# Designing a minibinder against cystatin C

The target is cystatin C from Xyrichtys novacula.

Target sequence: MKIVLMLLTAVFSVGSERLVGGFTEISVDDAGALKALDIAVQEHNERSNNMYISGVREVRKVEVQVVEGILYKIHVIMGNTPCRKTSALKQCTVHGDSELTRPYECTFRVWQRPWLGETQVWEKCP

Starting binder sequence: QSPRFINILIRIEDKDESVKEILKSIESSLKEAKKGDIVKIMPYEGNFNIDEEEWKKELKKLGFKVLYVGKRGIFIKKQ

This is the structural model for those sequences.
């Protein structure tokens, strides 16, 4: 939204802020976004051949688009944890910045249509 | 600036473990969190009991806001 520009033009919405089909950036601690991230990360780990669990190092950006449903686009830095998928340990704690190794960028897209009970996940990772 | 993430994987040894017991077992890891940190608590396998009000109550005592509670993971933020 270019509020200053709108005051000068006295015209309608420069509709990008009205979200006429585009993505809007939202908080990384948004509950819906974190739910989507949880689903995407679980699927990422399930498909991985890595014996270690990949964890979230950083969420760089969360974008949302409301179309037929809610589409989250989540830009993250992932990394390897020292936590084995088959570990018998009681717990494994990993700080995101220093203890995640071999960091890599992923973009997760999570499309939810709750009235259909449907969630679809796509990932773009190395 | 993006918040720091702390990943906590925990094995639930007793299906009847209460939220309080689970949190006590990871207490030292939770104490490492600094204001603004997001902590993801996840089971190695299986599912958490999703009694959201119990999680909120116990985590508030420890200085955390609950952002999301799911069977596969719980996100909290250090206040």
């Amino acid at each position: 939204m270019k509020i200053v520009l709108m005051l000068l033009t006295a015209v309608f919405s420069v509709g990008s802020e009205r979200l006429v089909g585009g993505f809007t950036e939202i908080s990384v601690d948004d509950a819906g976004a974190l739910k989507a991230l949880d689903i995407a990360v679980q699927e990422h780990n399930e498909r991985s051949n890595n014996m270690y669990i990949s964890g979230v190092r950083e969420v760089r950006k969360v974008e949302v688009q409301v179309v037929e449903g809610i589409l989250y686009k989540i830009h993250v830095i992932m990394g390897n944890t020292p936590c084995r998928k088959t570990s018998a340990l009681k717990q494994c704690t990993v700080h995101g910045d220093s203890e995640l190794t071999r960091p890599y960028e992923c973009t997760f897209r999570v499309w939810q249509r709750p009235w259909l009970g449907e969630t679809q996940v796509w990932e773009k990772c190395p | 600036q993006s918040p720091r993430f702390i990943n906590i994987l925990i094995r639930i040894e007793d299906k009847d473990e209460s939220v309080k017991e689970i949190l006590k077992s990871i207490e030292s890891s939770l104490k490492e969190a600094k204001k603004g940190d997001i902590v993801k608590i996840m089971p190695y396998e299986g599912n958490f009991n999703i009694d959201e009000e119990e999680w909120k109550k116990e985590l508030k005592k420890l200085g955390f806001k609950v952002l999301y509670v799911g069977k596969r993971g719980i996100f909290i933020k250090k206040q």

All structures and binding outcomes described here are computed predictions, not measurements.

## Around the target's helix and the loop before it

Problem: What is the binding consequence of mutating binder Leu67 to Met?

Solution: Predicted binding is essentially unaltered, so Leu67 stays. From the binder's third strand, either side chain rests against target Asp29 and Leu34, which suggests that a similarly sized hydrophobic residue can do the same job.

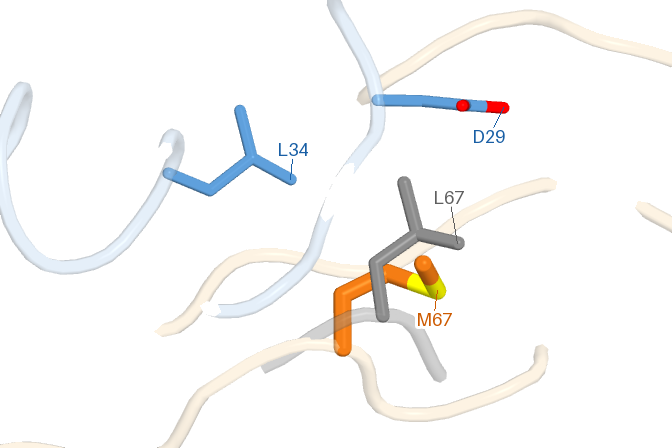
Leu67 to Met beside target Asp29 and Leu34, with the old side chain gray, the new one orange and target residues blue. These views use one predicted model apiece and draw its polar contacts as dashes; the text goes by what most predictions agree on, which may be fewer bonds.

Problem: Does binder Pro3 to Ser improve recognition of the target?

Solution: No, modelled recognition is about the same, and Pro3 is kept. This loop proline lies against target Val28, which serine only grazes. New contacts elsewhere, including binder Tyr68 against target Leu34, may offset the loss.

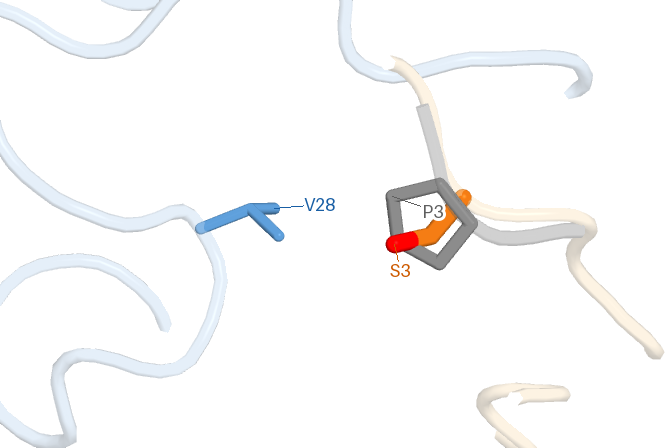
Pro3 to Ser, with target Val28.

Problem: Does the binder variant Tyr68 to Phe lose or gain affinity relative to the running best?

Solution: It loses predicted affinity and is dropped. The third-strand ring still meets target Lys35 and now reaches Asp38, but binder Lys40 stops packing against Asp38, and binder Arg72 loses its hydrogen bond to target Gln42. The Met67 variant shows these same losses without harm, so they do not explain the result.

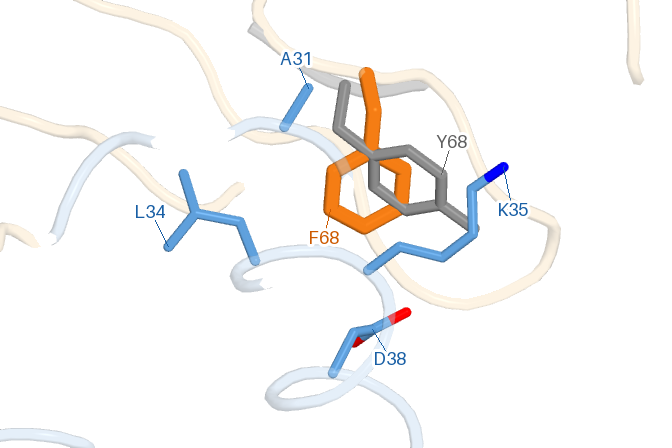
Tyr68 to Phe, with target Ala31, Leu34, Lys35 and Asp38.

## Target Lys90 and the adjoining strand

Problem: Will Glu13 to Arg let the binder engage the target more strongly?

Solution: No, it is predicted to engage about as strongly, and Glu13 remains. The loop glutamate touches target Lys90, whereas arginine brings a like charge close to it. A new hydrogen bond from binder Arg11 to the backbone of target Leu89 may balance any repulsion.

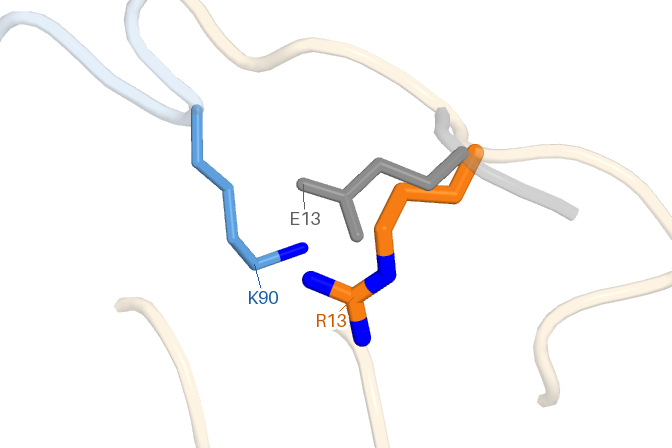
Glu13 to Arg, with target Lys90.

Problem: Does binder Ile8 to Trp make the association less stable?

Solution: Yes, the computed association is less stable, so Ile8 stays. Both residues contact target Thr93 from the first strand, but the bulky indole probably disturbs its surroundings. Binder Asn7 and Ser29 lose hydrogen bonds to the target's Val56 backbone and Gln91, respectively, and binder Glu17 loses its salt bridge to target Lys90.

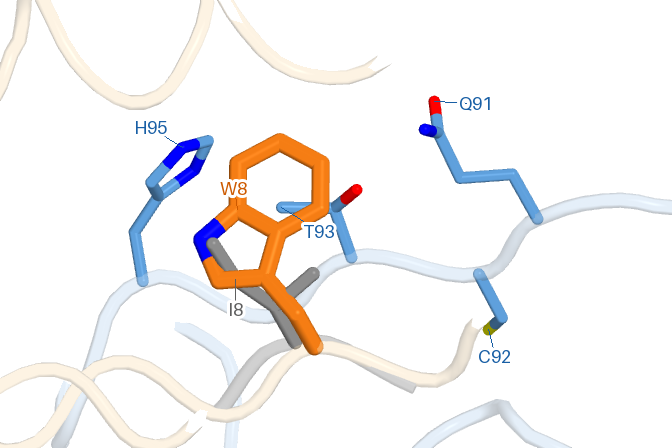
Ile8 to Trp, with target Gln91, Cys92, Thr93 and His95.

## Target Asp38, the Val56 patch and Lys90

Problem: Should binder Gly73 to Ala be avoided?

Solution: No, it boosts predicted binding, and this variant becomes the running best. Like glycine, alanine in this loop only brushes target Asp38, while binder Tyr68 gains contact with target Ala31. The direct contacts explain little, though alanine may help by restricting a flexible loop.

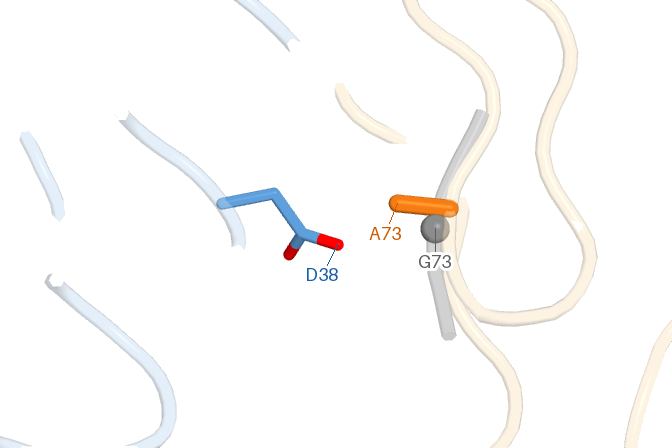
Gly73 to Ala, with target Asp38.

Problem: What does binder Phe5 to Ile do to binding?

Solution: Predicted binding is greatly reduced, and Phe5 is retained. On the first strand, phenylalanine lies against target Val56 and Val59 and shares a backbone hydrogen bond with target Gly96. Isoleucine keeps only the Val56 contact, apparently lacking the reach to cover this hydrophobic patch.

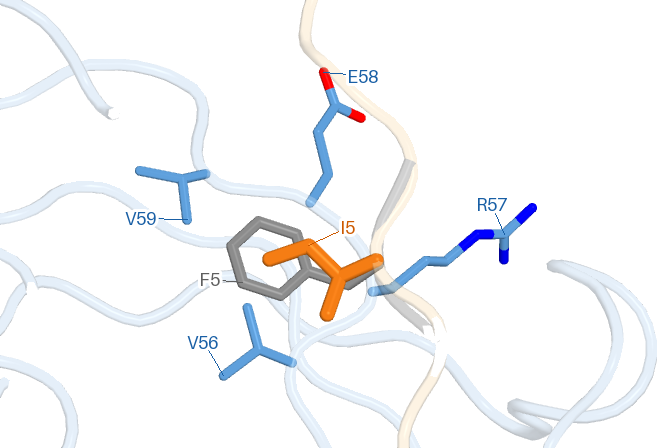
Phe5 to Ile, with target Val56, Arg57, Glu58 and Val59.

Problem: Does binder Phe5 to Tyr confer improved recognition of the target?

Solution: No, modelled recognition worsens sharply, and the variant is dropped. Tyrosine preserves the contacts with target Val56, Val59 and Gly96, although binder Tyr68 leaves target Ala31. The contacts hardly explain so large a fall; one possibility is the cost of burying a hydroxyl among nonpolar side chains.

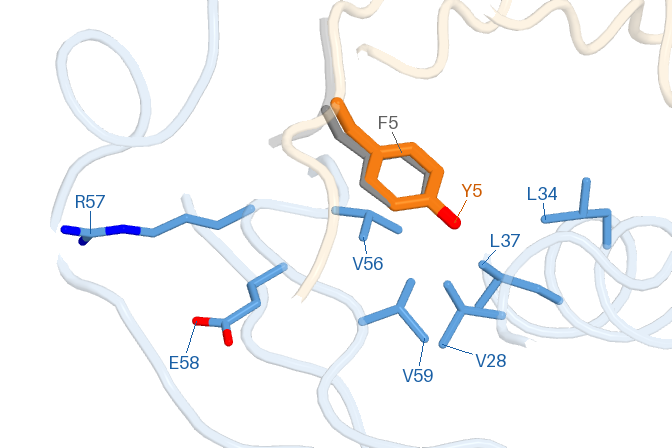
Phe5 to Tyr, with target Val28, Leu34, Leu37 and Val56 through Val59.

Problem: Is affinity lost or gained with binder Ile10 to Tyr?

Solution: Neither, according to the prediction, so Ile10 stays. This first-strand isoleucine scarcely reaches target Lys90 and Gln91, while tyrosine leans on Lys90 and hydrogen bonds to it. The new bond may do little more than replace bonds to water.

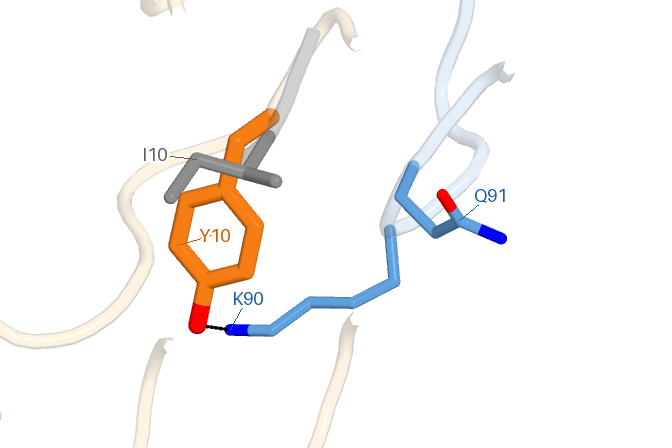
Ile10 to Tyr, with target Lys90 and Gln91.

Problem: Will Ala73 to Val let the binder hold the target more strongly?

Solution: Yes, it is predicted to hold more strongly, and Val73 is carried forward in the running best. Where alanine only skims target Asp38, valine packs against it. The larger, branched side chain seems to fill space between the binder's loop and the target's helix, since even a charged residue offers a surface for packing.

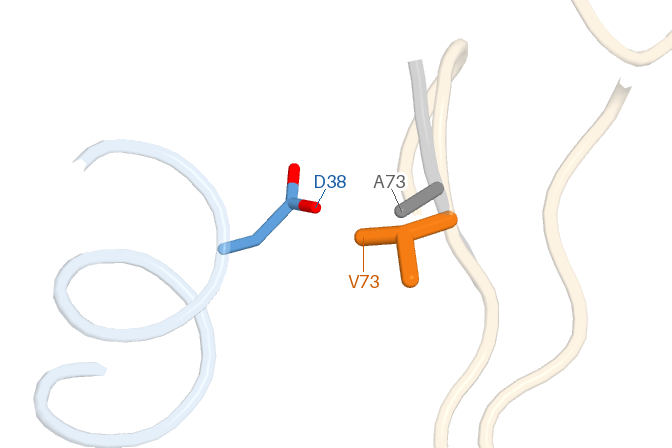
Ala73 to Val, with target Asp38.

Problem: Does binder Phe75 to His destabilise the association?

Solution: Yes, the modelled association is far less stable, so Phe75 stays. On the fourth strand, histidine still touches target Leu34 and Asp38 and adds a hydrogen bond to Asp38. However, binder Phe5 and Leu67 part from target Val28 and Asp29, respectively, and binder Asn7 loses its bond to the target's Val56 backbone. A smaller, more polar ring probably supports this packing poorly.

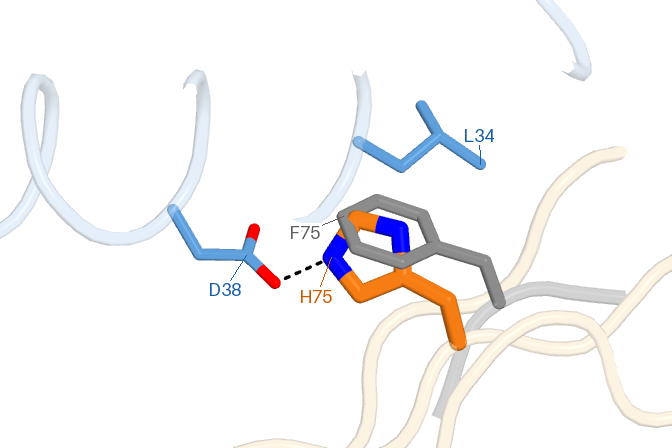
Phe75 to His, with target Leu34 and Asp38.

## Binder positions outside the contact surface

Problem: Should binder Lys71 to Pro be avoided?

Solution: Not necessarily; it is predicted to be neutral, though it is not adopted. Neither loop residue makes lasting contact with the target. A salt bridge between neighbouring binder Arg72 and target Asp38 disappears at no evident cost.

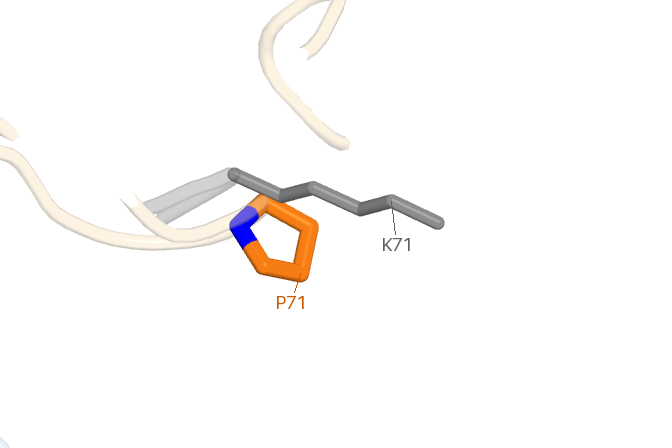
Lys71 to Pro, with no target residue near enough to draw.

Problem: How does binder Trp55 to Tyr affect binding?

Solution: Computed binding is about the same, and Trp55 remains. In the binder's second helix, neither aromatic residue steadily touches the target. Binder Arg72 again loses its salt bridge to target Asp38, suggesting that this pairing contributes little.

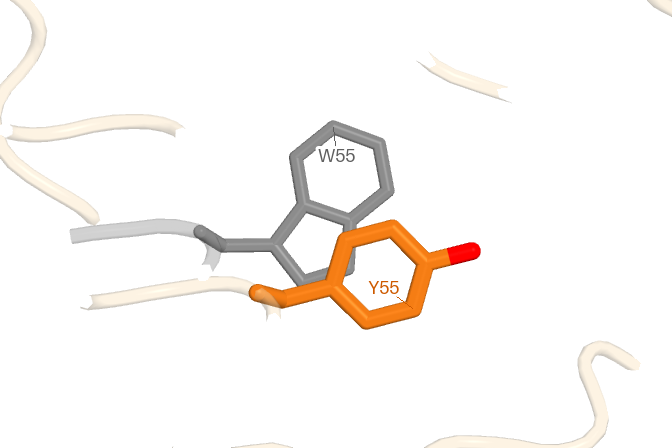
Trp55 to Tyr, with no target residue within drawing range.

## Target Leu34 and the paired strands

Problem: Does binder Leu67 to Asp improve recognition of the target?

Solution: No, predicted recognition is much worse, so Leu67 is kept. Leucine sits against target Asp29 and Leu34, but aspartate holds no stable contact, and binder Phe5 also comes away from target Val28 and Val56. Since methionine is tolerated here, the likely causes are lost hydrophobic bulk and repulsion from target Asp29.

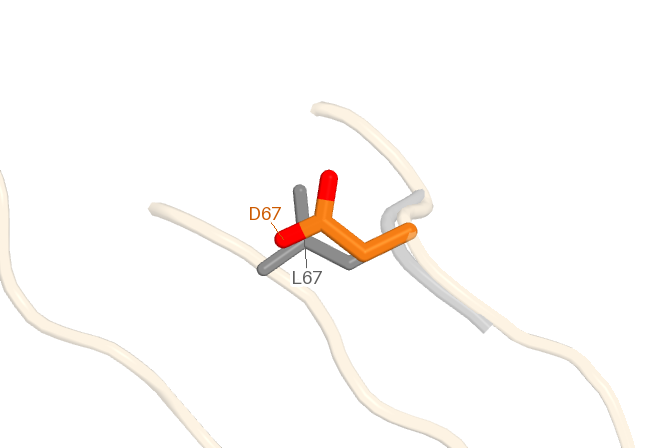
Leu67 to Asp, with the old binder laid onto the new pose and no target residue close enough to draw.

Problem: Will Glu32 to Leu make the binder engage the target more strongly?

Solution: No, the expected strength is about equal, and Glu32 stays. From the first helix, glutamate both touches target His95 and hydrogen bonds to it. Leucine keeps only the packing, so the hydrogen bond appears dispensable.

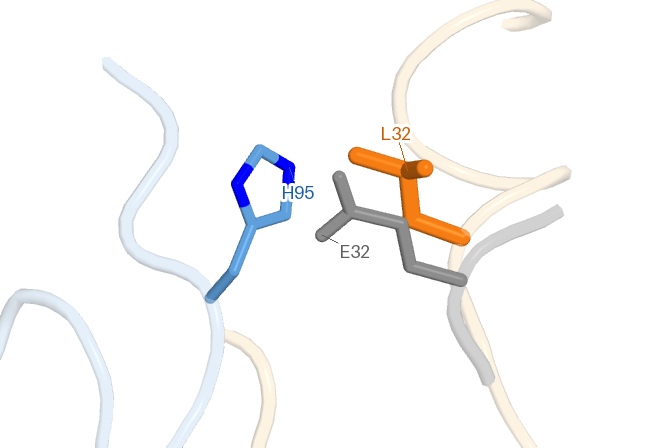
Glu32 to Leu, with target His95.

Problem: Does binder Leu9 to Pro make the complex less stable?

Solution: Yes, predicted stability falls steeply, and Leu9 is retained. This first-strand leucine nestles against target Ile53 and Cys83 and forms a backbone hydrogen bond with target Cys92. Proline merely touches Cys92, and the backbone bond between binder Asn7 and target Val94 also goes. With no amide hydrogen and a constrained backbone, proline probably breaks the strand pairing between the proteins.

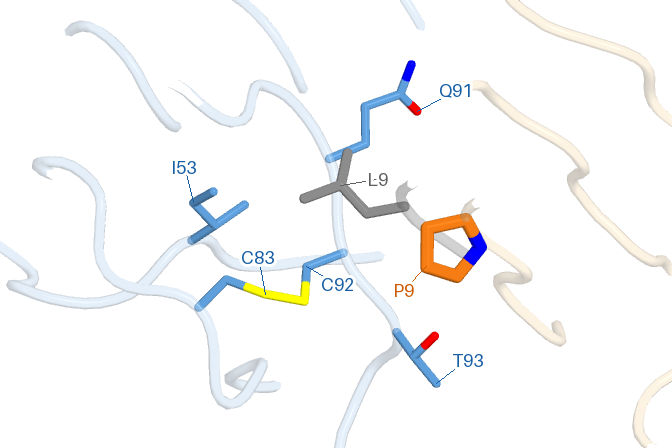
Leu9 to Pro, with target Ile53, Cys83, Gln91, Cys92 and Thr93.

Problem: Is binder Glu13 to Asn a mutation to avoid?

Solution: Not necessarily; its modelled effect is neutral, and the running best is unchanged. In this design the loop glutamate only grazes target Lys90, as does asparagine. Together with the arginine variant, this suggests that charge here matters little.

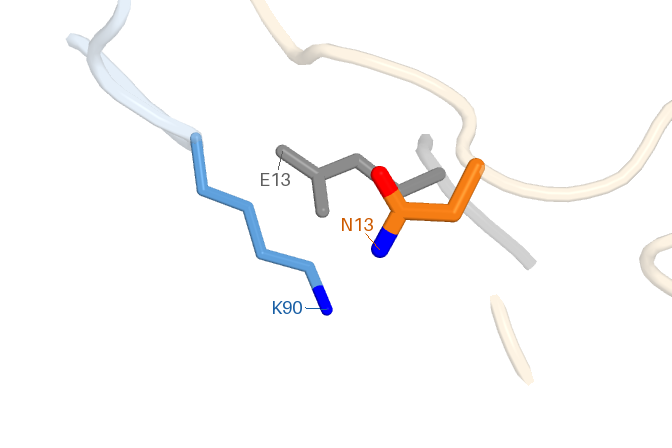
Glu13 to Asn, with target Lys90.

## The target strand from Val56 to Arg60

Problem: What is the consequence for binding of binder Phe5 to Leu?

Solution: Predicted binding is severely reduced, so Phe5 stays. In the running best, its ring contacts target Val28, Leu37, Val56 and Val59. Leucine retains only Val56 among these, though it adds a backbone hydrogen bond with target Arg57. Taken with isoleucine and tyrosine, this points to a site that needs a large, flat and wholly nonpolar side chain.

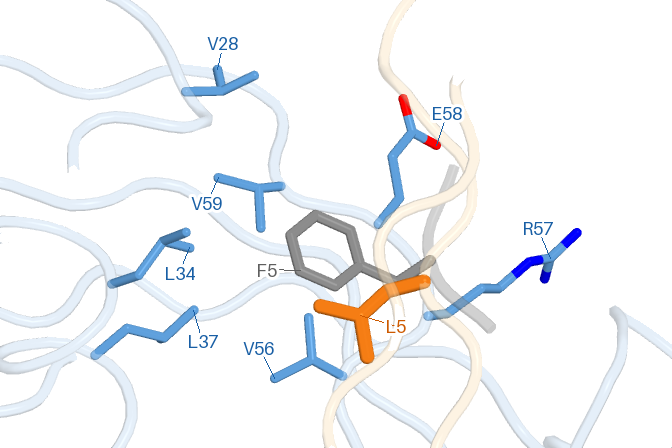
Phe5 to Leu, with target Val28, Leu34, Leu37 and Val56 through Val59.

Problem: Does binder Ser2 to Glu give better recognition of the target?

Solution: No, computed recognition worsens, and Ser2 is kept. Both residues touch target Glu58 from the binder's N-terminal loop, but glutamate places a negative charge beside it, and the two probably repel.

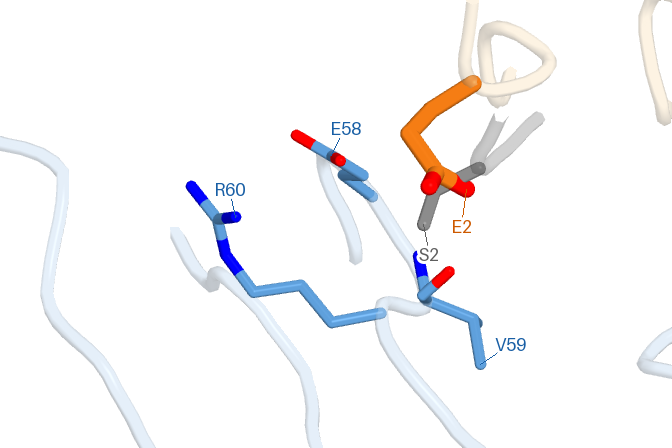
Ser2 to Glu, with target Glu58, Val59 and Arg60.

## The whole interface

The best design overall differs from the start only by Gly73 to Val, reached through alanine. It is predicted to bind better than the starting design, and its interface is modelled with confidence.

Final binder sequence: QSPRFINILIRIEDKDESVKEILKSIESSLKEAKKGDIVKIMPYEGNFNIDEEEWKKELKKLGFKVLYVGKRVIFIKKQ

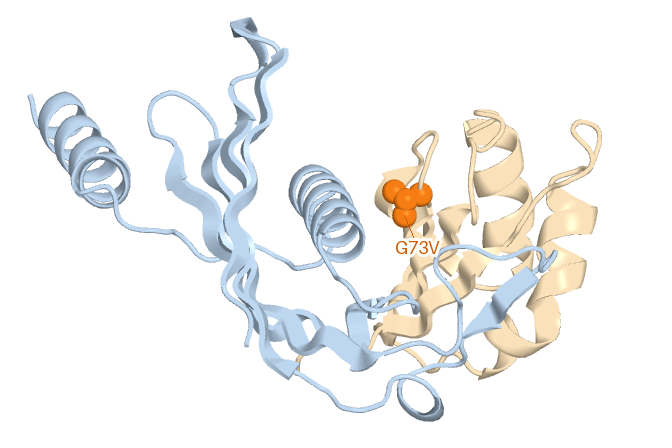
The final complex, with the target pale blue, the binder pale orange and the side chain from Gly73 to Val as orange spheres.

The predictions favor a binder whose first strand pairs with the target's backbone, Asn7 with target Val94 and Leu9 with target Cys92. On that strand, they prefer phenylalanine at position 5 for the hydrophobic patch around target Val56 and Val59, and isoleucine over bulky tryptophan at position 8. Facing the target's helix, they favor leucine or methionine at binder position 67, tyrosine at 68, phenylalanine at 75, and valine at 73, large enough to pack against target Asp38.

They disfavor proline at binder position 9, smaller or more polar replacements for Phe5 and Phe75, and acidic residues at positions 2 and 67, near target Glu58 and Asp29. The mutations tried at binder positions 3, 10, 13, 32, 55 and 71 make little difference. Overall, predicted binding appears to depend more on well-fitted nonpolar side chains and intact strand pairing than on extra side-chain hydrogen bonds.